Designing a minibinder against Ogataea ALG13

The chemical problem at this site is to cover greasy side chains while satisfying the charged and polar groups that lie among them, on a surface made of both helices and loop. The target is the UDP-N-acetylglucosamine transferase subunit ALG13 from Ogataea, or possibly one domain of it, and the binder is a helical protein of 74 residues. All structures and outcomes here are computed, with each change in binding reflecting how a structure predictor judges that variant's interface, not a measurement.

Target sequence: MARQILATCGATVCFDRLIQYVLDKRFFALILRLGYDRLVVQYGKTAAGRELVEKLTSEYTVHDNVFTVNRLEVQLLAFDPDIVKKYTAQSDLVISHGGTGSVLDTLRCNKKLVVLINTELADNHQLEIAEAFEQEGVLEYVRGGFSEFLEVVERVNCREFEPLAIPEGKVVERIIWS

Starting binder, the first lead: MTHEEIKAFGQGRLAILEKLYPHVKEDKEQMGRLVNSFREIVENPDSSLDEVLNYFEAVLTFLAVQLEREEAAQ

Modelled complex:
Amino acid sequence: MARQILATCGATVCFDRLIQYVLDKRFFALILRLGYDRLVVQYGKTAAGRELVEKLTSEYTVHDNVFTVNRLEVQLLAFDPDIVKKYTAQSDLVISHGGTGSVLDTLRCNKKLVVLINTELADNHQLEIAEAFEQEGVLEYVRGGFSEFLEVVERVNCREFEPLAIPEGKVVERIIWS
Amino acid sequence: MTHEEIKAFGQGRLAILEKLYPHVKEDKEQMGRLVNSFREIVENPDSSLDEVLNYFEAVLTFLAVQLEREEAAQ
């Protein structure tokens, strides 16, 4: 059965730790062992992100932004305005930067979610929201290094998550617009 | 949008959260911290509109879940 992971930095920030982690051969080995055969990496629209991806993938034969490692197909993507429909909804597990929009999109699709916290950001706002949702049992986040990242990915893959009971959006929108 | 316009939209959303959770200033726990984090985002001139709106939606979702739990526990 084909299984896909989406790893996403969002559109506008180079999150070099996330890119380095998900393009690491040890990560490829882990997700192959877990039964995944497709990885989609959204690295964003920055020149720095593109340059890092090109450096980390220079040893592979990349054709149309796709390369293969053993049976793992890896697709590289700078940005897609339809990322939720084309990638989030088609994935079995999502690895996301801490951007609140990406977190909400994933939870609404009822997908397994690992949030990698960018400790180089000046504030804790993404951590606060990720910690709140983790306490609700709908995701796990990572603040630490690569070893913790791999452990969390494996744990999340094996865990059954209950969906968050998200209130009806139209009722909430009516309150906001009244 | 200008930064002034983004801040004004954020302030309106902050007022909604404070209306829904009037005791937020006394709350030192998670909900109080989340609303304070949103306030900081709104007041930061570098925040984008998307950042303000997405964070608002997340905090509102979490608040709605907490309020439903409190109502169910009665």

Step 1. Replacing binder Arg33 with His and Asn54 with Phe sends computed binding sharply down. Arg33, on helix 2, forms a salt bridge with target Glu128, which the shorter, mostly neutral His only grazes. On helix 3, Phe54 lies against target Thr100 and Gly101 as Asn did, but with much more bulk. Either replacement could be responsible, and neither is kept.

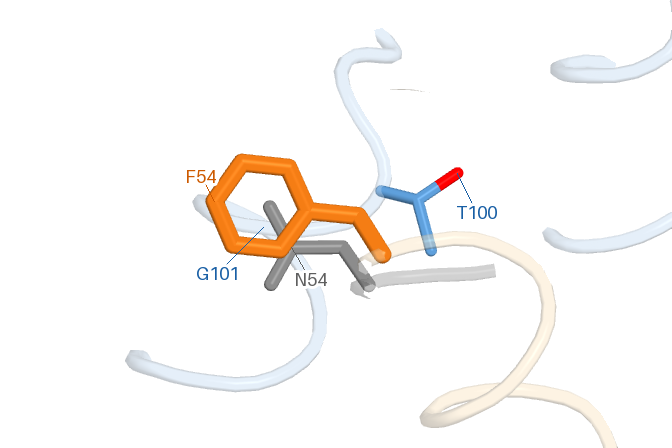
Asn54 to Phe beside target Thr100 and Gly101, with the old side chain gray, the new one orange and target residues blue. Dashes in these pictures mark polar contacts in a single prediction; the text follows the consensus of the predictions, so the two can differ.

Step 2. Tyr55 to Met, on helix 3, leaves the modelled interface about as good as before. The tyrosine touches target His125 and Ile129 and hydrogen bonds to the His125 backbone, while Met retains only the Ile129 contact. Hydrophobic cover for Ile129 may therefore matter more than the hydrogen bond. With nothing gained, the current lead keeps Tyr55.

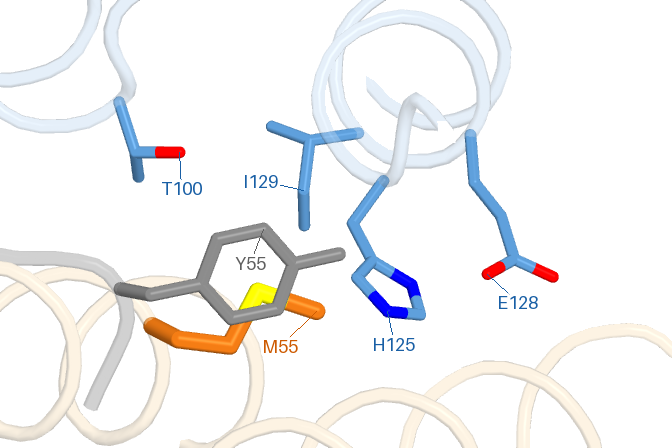
Tyr55 to Met, with target Thr100, His125, Glu128 and Ile129.

Step 3. Computed binding hardly moves when Glu40, on helix 2, becomes Ala. The hydrogen bond to target His125 disappears, and Ala makes no lasting contact. That bond looks dispensable, although new contacts from binder Leu67 to target Ile175 and from binder Glu71 to target Arg174 could be compensating. Glu40 stays.

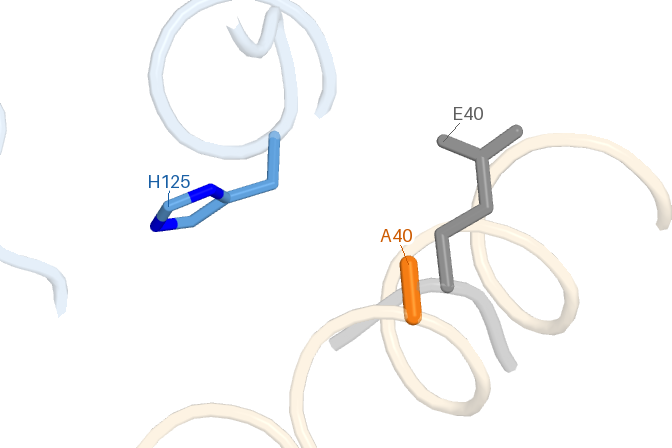
Glu40 to Ala near target His125.

Step 4. With Ala58 changed to Glu, the modelled interface deteriorates severely. This helix 3 methyl group nestles against target Leu104 and Ile129. The variant cannot be placed on the target reliably, so there are no new contacts to read. A larger, charged group probably fits badly between these hydrophobic residues, and Ala is retained.

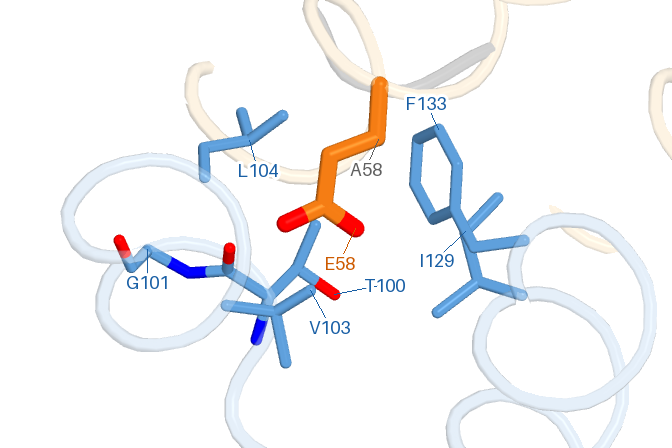
Ala58 to Glu, overlaid on the earlier pose, with nearby target residues including Leu104, Ile129 and Phe133.

Step 5. Arg33 to Tyr together with Ser37 to Thr brings a large drop in computed binding. Thr37, on helix 2, keeps the serine's contact with target His125 and adds a hydrogen bond to target Glu128, but Tyr33 cannot supply the salt bridge to that glutamate. Binder Asp27 also ends up near the like-charged target Glu136. Losing Arg33 is a theme shared with step 1, though neither step isolates it. Both replacements are dropped.

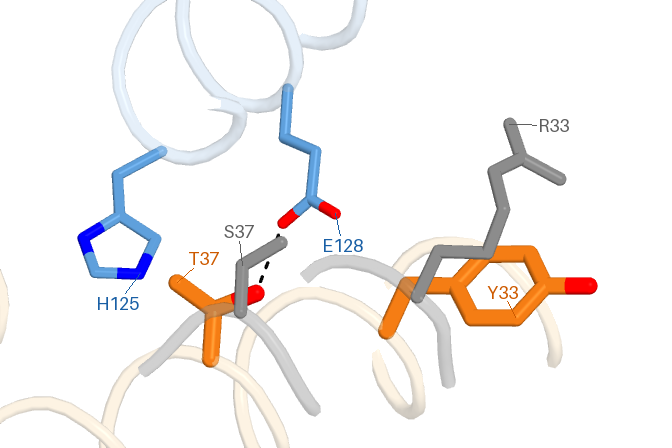
Ser37 to Thr and Arg33 to Tyr, with target His125 and Glu128.

Step 6. Ser37 to Gln plus Glu40 to Ser makes computed binding go down. The longer Gln37 reaches target Glu128 as well as His125, while Ser40 gives up the hydrogen bond to His125. Since Ala is tolerated at position 40, suspicion falls on Gln37, perhaps for crowding the surface, but Ser40 is not tested alone. The current lead is unchanged.

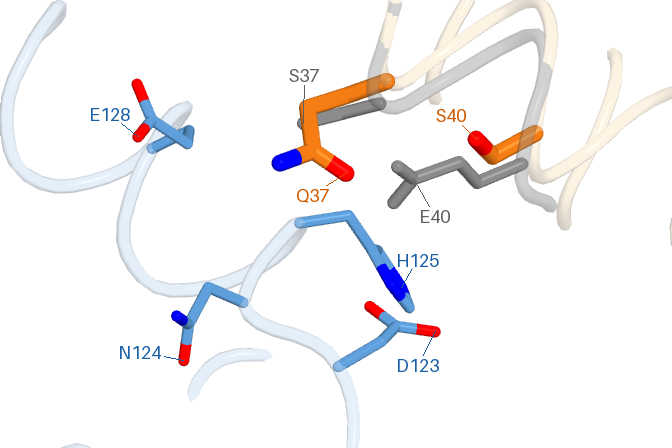
Ser37 to Gln and Glu40 to Ser, with target Asp123, Asn124, His125 and Glu128.

Step 7. His3 to Arg, near the start of helix 1, improves the modelled interface. Neither side chain is in regular contact with the target. Farther along that helix, Lys19 now touches target Ile176 and hydrogen bonds to its backbone, and Leu20 meets target Val172. The effect seems indirect, and the contacts do not show how Arg3 causes it. This variant becomes the current lead.

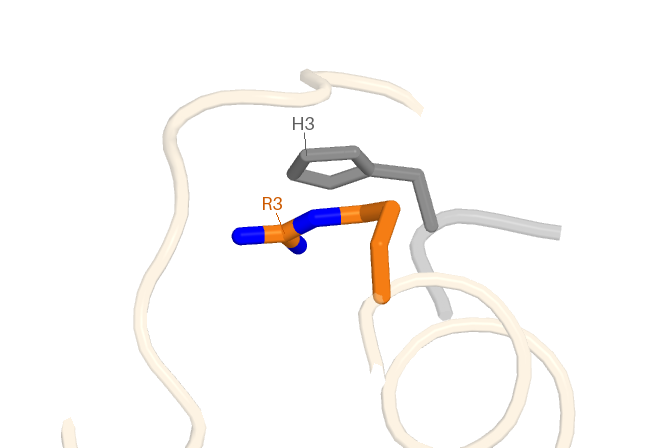
His3 to Arg, with no target residue close enough to draw.

Step 8. Turning Val65, on helix 3, into Asn has no appreciable effect on computed binding. Val rests against Pro167 in a target loop, whereas Asn hydrogen bonds to the backbone of nearby Ala165. Meanwhile helix 1 loses hydrophobic contacts with target Val172 and Ile176. The gains and losses may simply cancel, and Val65 remains.

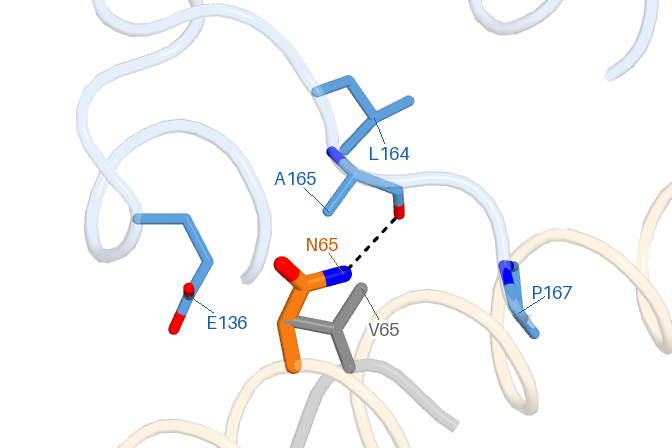
Val65 to Asn, with target Glu136, Leu164, Ala165 and Pro167.

Step 9. Arg33 to Asn, combined with Tyr55 to Arg, makes the modelled interface deteriorate badly. Asn33 loses the salt bridge to target Glu128. Arg55 hydrogen bonds to target Thr100 and still touches Ile129, but lets go of His125, and binder Ala58 loses touch with target Leu104 and Ile129. Unlike the tolerated Met, Arg brings charge beside a hydrophobic patch, so both replacements are plausible culprits. Neither carries forward.

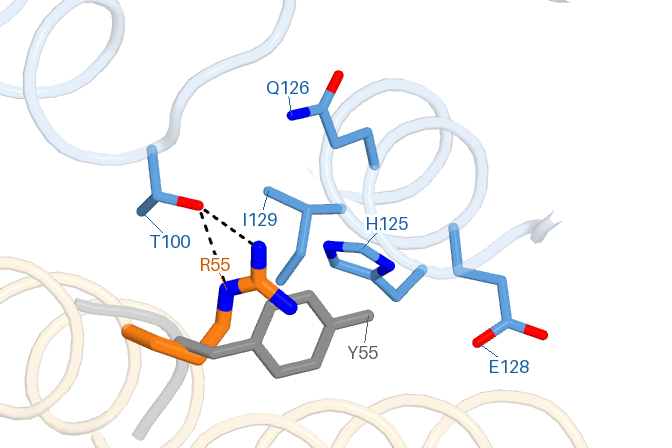
Tyr55 to Arg, with target Thr100, His125, Gln126, Glu128 and Ile129.

Step 10. Computed binding goes up with Thr61 to Tyr on helix 3. The threonine only brushes target Leu164. Tyr reaches Phe133, Leu164, Ala165 and Pro167, and hydrogen bonds to the Ala165 backbone. An aromatic ring with a polar tip seems well matched to this junction of helix and loop, where hydrophobic side chains lie next to accessible backbone. Although helix 1 loses contacts with target Ile176, Tyr61 joins Arg3 in the current lead.

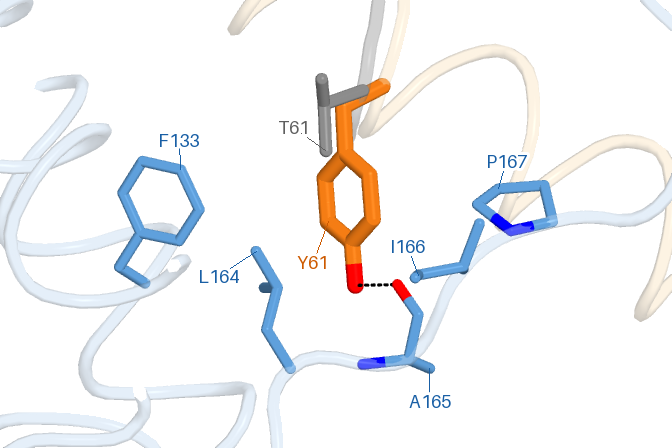
Thr61 to Tyr, with target Phe133, Leu164, Ala165, Ile166 and Pro167.

Step 11. Shortening Gln30 to Asn, on helix 2, lowers computed binding. Gln lies against target Ala132 and hydrogen bonds to target Gln135, while Asn only skims the latter. The amide chemistry is the same and Asn is just one methylene shorter, which suggests that reach is what counts. The replacement is discarded.

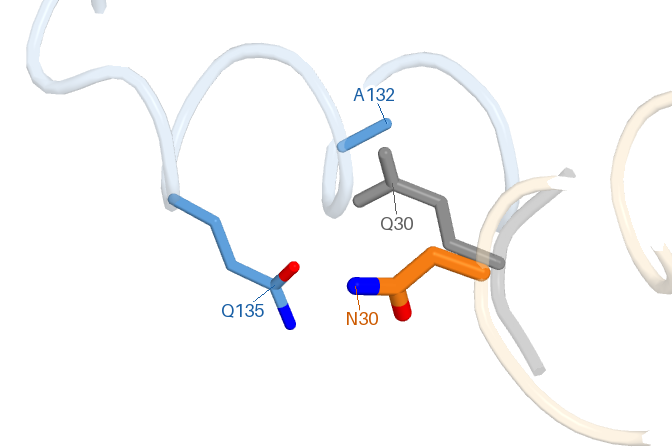
Gln30 to Asn, with target Ala132 and Gln135.

Step 12. The modelled interface deteriorates steeply when Val59, on helix 3, is replaced by Gln. Both side chains make only glancing contact with target Ile129, so direct contacts do not explain it. However, binder Ala58 and Phe62 both lose their contact with Ile129. Val59 may support the binder's own helix packing in a way that polar Gln cannot, and it stays.

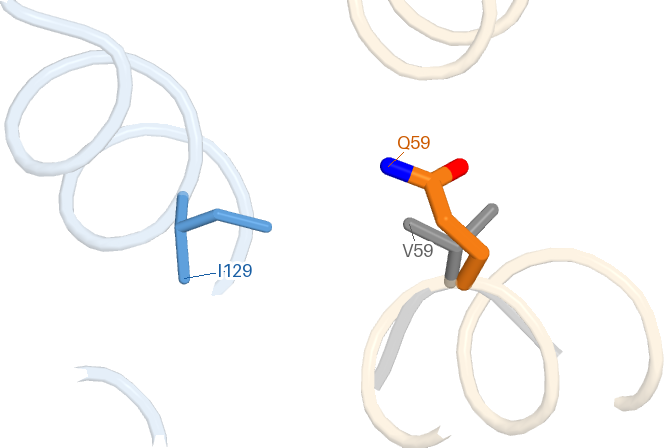
Val59 to Gln near target Ile129.

Step 13. Asn54 to Leu, this time as the only replacement, takes computed binding far down. Asn sits against target Thr100 and Gly101, and Leu leaves them for Leu104. A new hydrophobic contact sounds attractive, but glycine exposes the target's backbone, which probably suits a compact polar neighbour. That reading also fits Phe54 in step 1. The current lead keeps Asn.

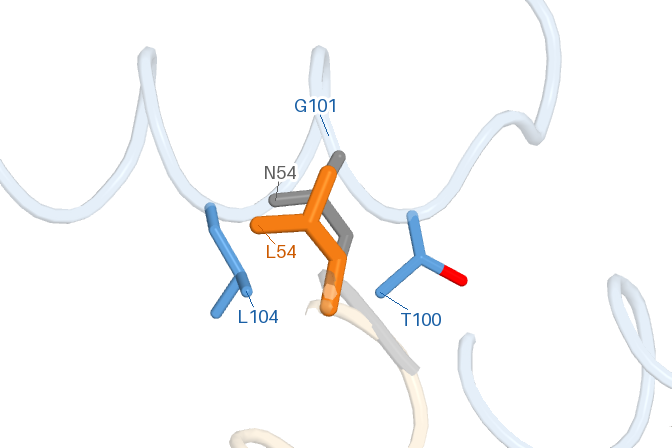
Asn54 to Leu, with target Thr100, Gly101 and Leu104.

Step 14. Ala58 to Arg causes a major fall in computed binding. In the current lead, Ala58 tucks against target Ile129 and Phe133, and with Arg the prediction settles on no dependable arrangement of the complex. Both signs of charge now give the same result here, pointing to a tight, nonpolar spot with no room for a long charged side chain. Ala58 is kept.

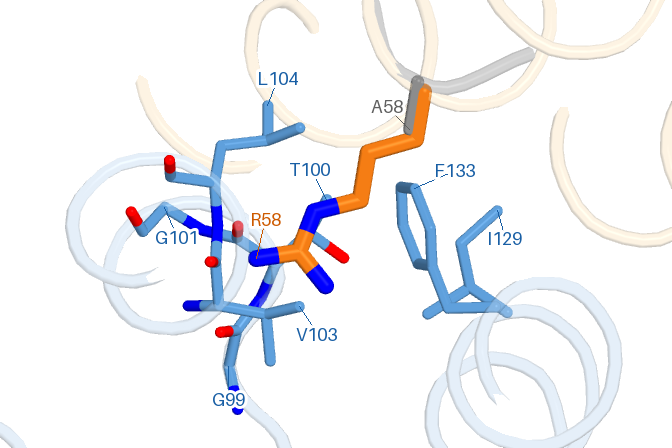
Ala58 to Arg, overlaid on the earlier pose, with nearby target residues including Leu104, Ile129 and Phe133.

Step 15. Glu71 to Asp, near the end of helix 3, leaves computed binding essentially level. Glu forms a salt bridge with target Arg174, while the shorter Asp is only marginally in touch with Arg174 and Val171. This peripheral ion pair apparently contributes little, as is common where water competes for the charges. Glu71 remains.

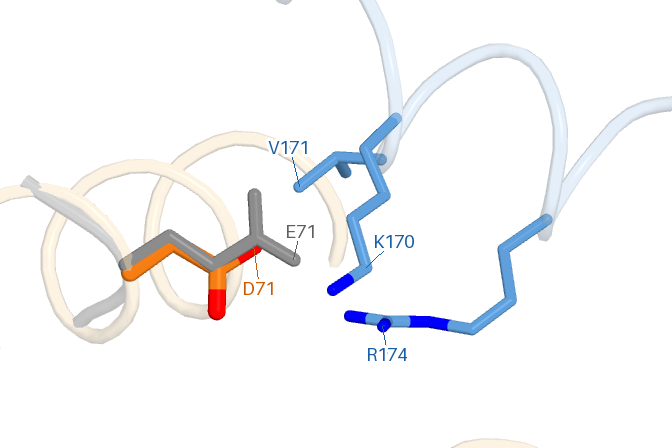
Glu71 to Asp, with target Lys170, Val171 and Arg174.

Step 16. With Lys19 to His and Ile41 to Asn, the modelled interface deteriorates. On helix 1, position 19 trades a hydrogen bond to the backbone of target Ser178 for contact with Ile175. On helix 2, Asn41 scarcely reaches target His125, whose ring Ile had rested against. Binder Phe62 also loses contact with target Ile129. The cost cannot be divided between the replacements, and both are left behind.

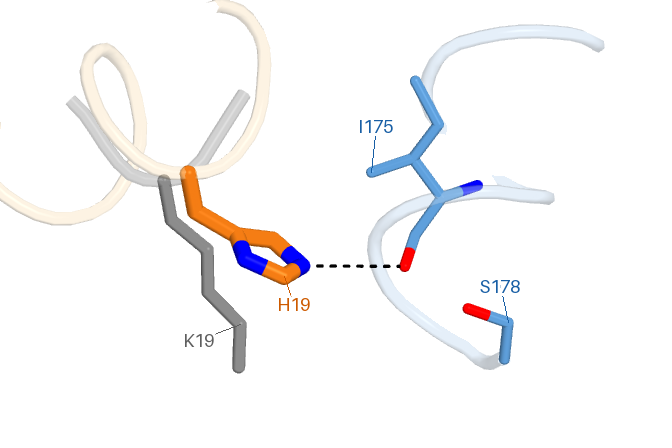
Lys19 to His, with target Ile175 and Ser178.

Step 17. Gln30 to Arg along with Ala64 to Asn raises computed binding. Arg30 keeps a hydrogen bond to target Gln135, adds one to the Ala132 backbone and forms a salt bridge with Glu136, consistent with the need for reach inferred in step 11. Asn64, on helix 3, keeps the alanine's contact with target Pro167 and extends to Val172. Binder Lys19 and Leu20 also gain contacts along the target's last helix. Neither replacement can take sole credit, and both enter the current lead.

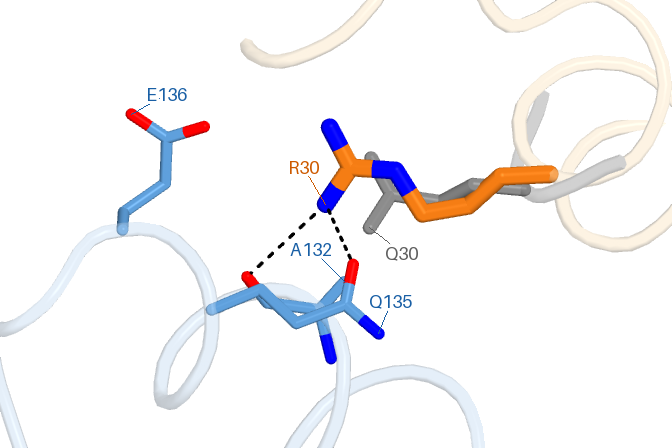
Gln30 to Arg, with target Ala132, Gln135 and Glu136.

The best design overall carries His3 to Arg, Gln30 to Arg, Thr61 to Tyr and Ala64 to Asn. Its interface is confidently modelled, and its computed binding is far above that of the starting design.

Final binder sequence: MTREEIKAFGQGRLAILEKLYPHVKEDKERMGRLVNSFREIVENPDSSLDEVLNYFEAVLYFLNVQLEREEAAQ

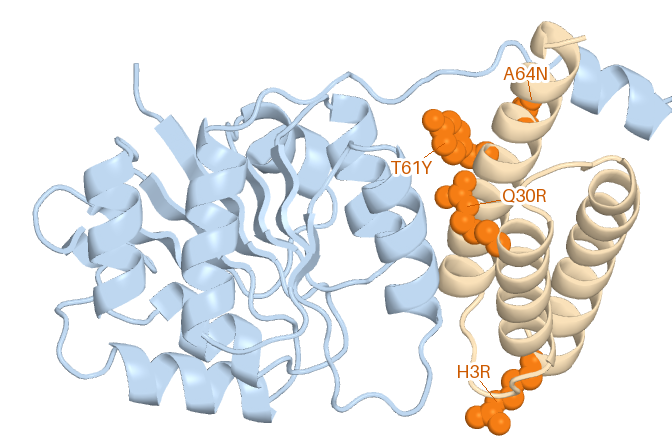
The whole final complex, with the target pale blue, the binder pale orange and side chains that differ from the start as orange spheres.

For this target, the predictions favor a closely fitted helix 3. That means a compact polar Asn54 against target Thr100 and Gly101, a small Ala58 against Leu104 and Ile129, hydrophobic cover for Ile129 from binder position 55, and a nonpolar Val59 alongside. The clearest direct gain is binder Tyr61, which spans target Phe133 and the loop from Leu164 to Pro167 while hydrogen bonding to its backbone.

On helix 2, the predictions favor long, positive side chains facing the target's glutamates: Arg30 for Glu136 and Arg33 for Glu128, though the evidence for both comes from paired replacements. In the final model, binder Lys19, Leu20, Asn64 and Leu67 also cover target Val171, Val172, Ile175 and Ile176 between them. Binder positions 40, 65 and 71 look more forgiving, and Arg3 helps for reasons the contacts leave open.

The replacements to avoid, by the same predictions, are long charged side chains at binder position 58, bulky hydrophobic ones at 54, a polar one at 59, a shorter one at 30 and, probably, any that remove the positive charge at 33.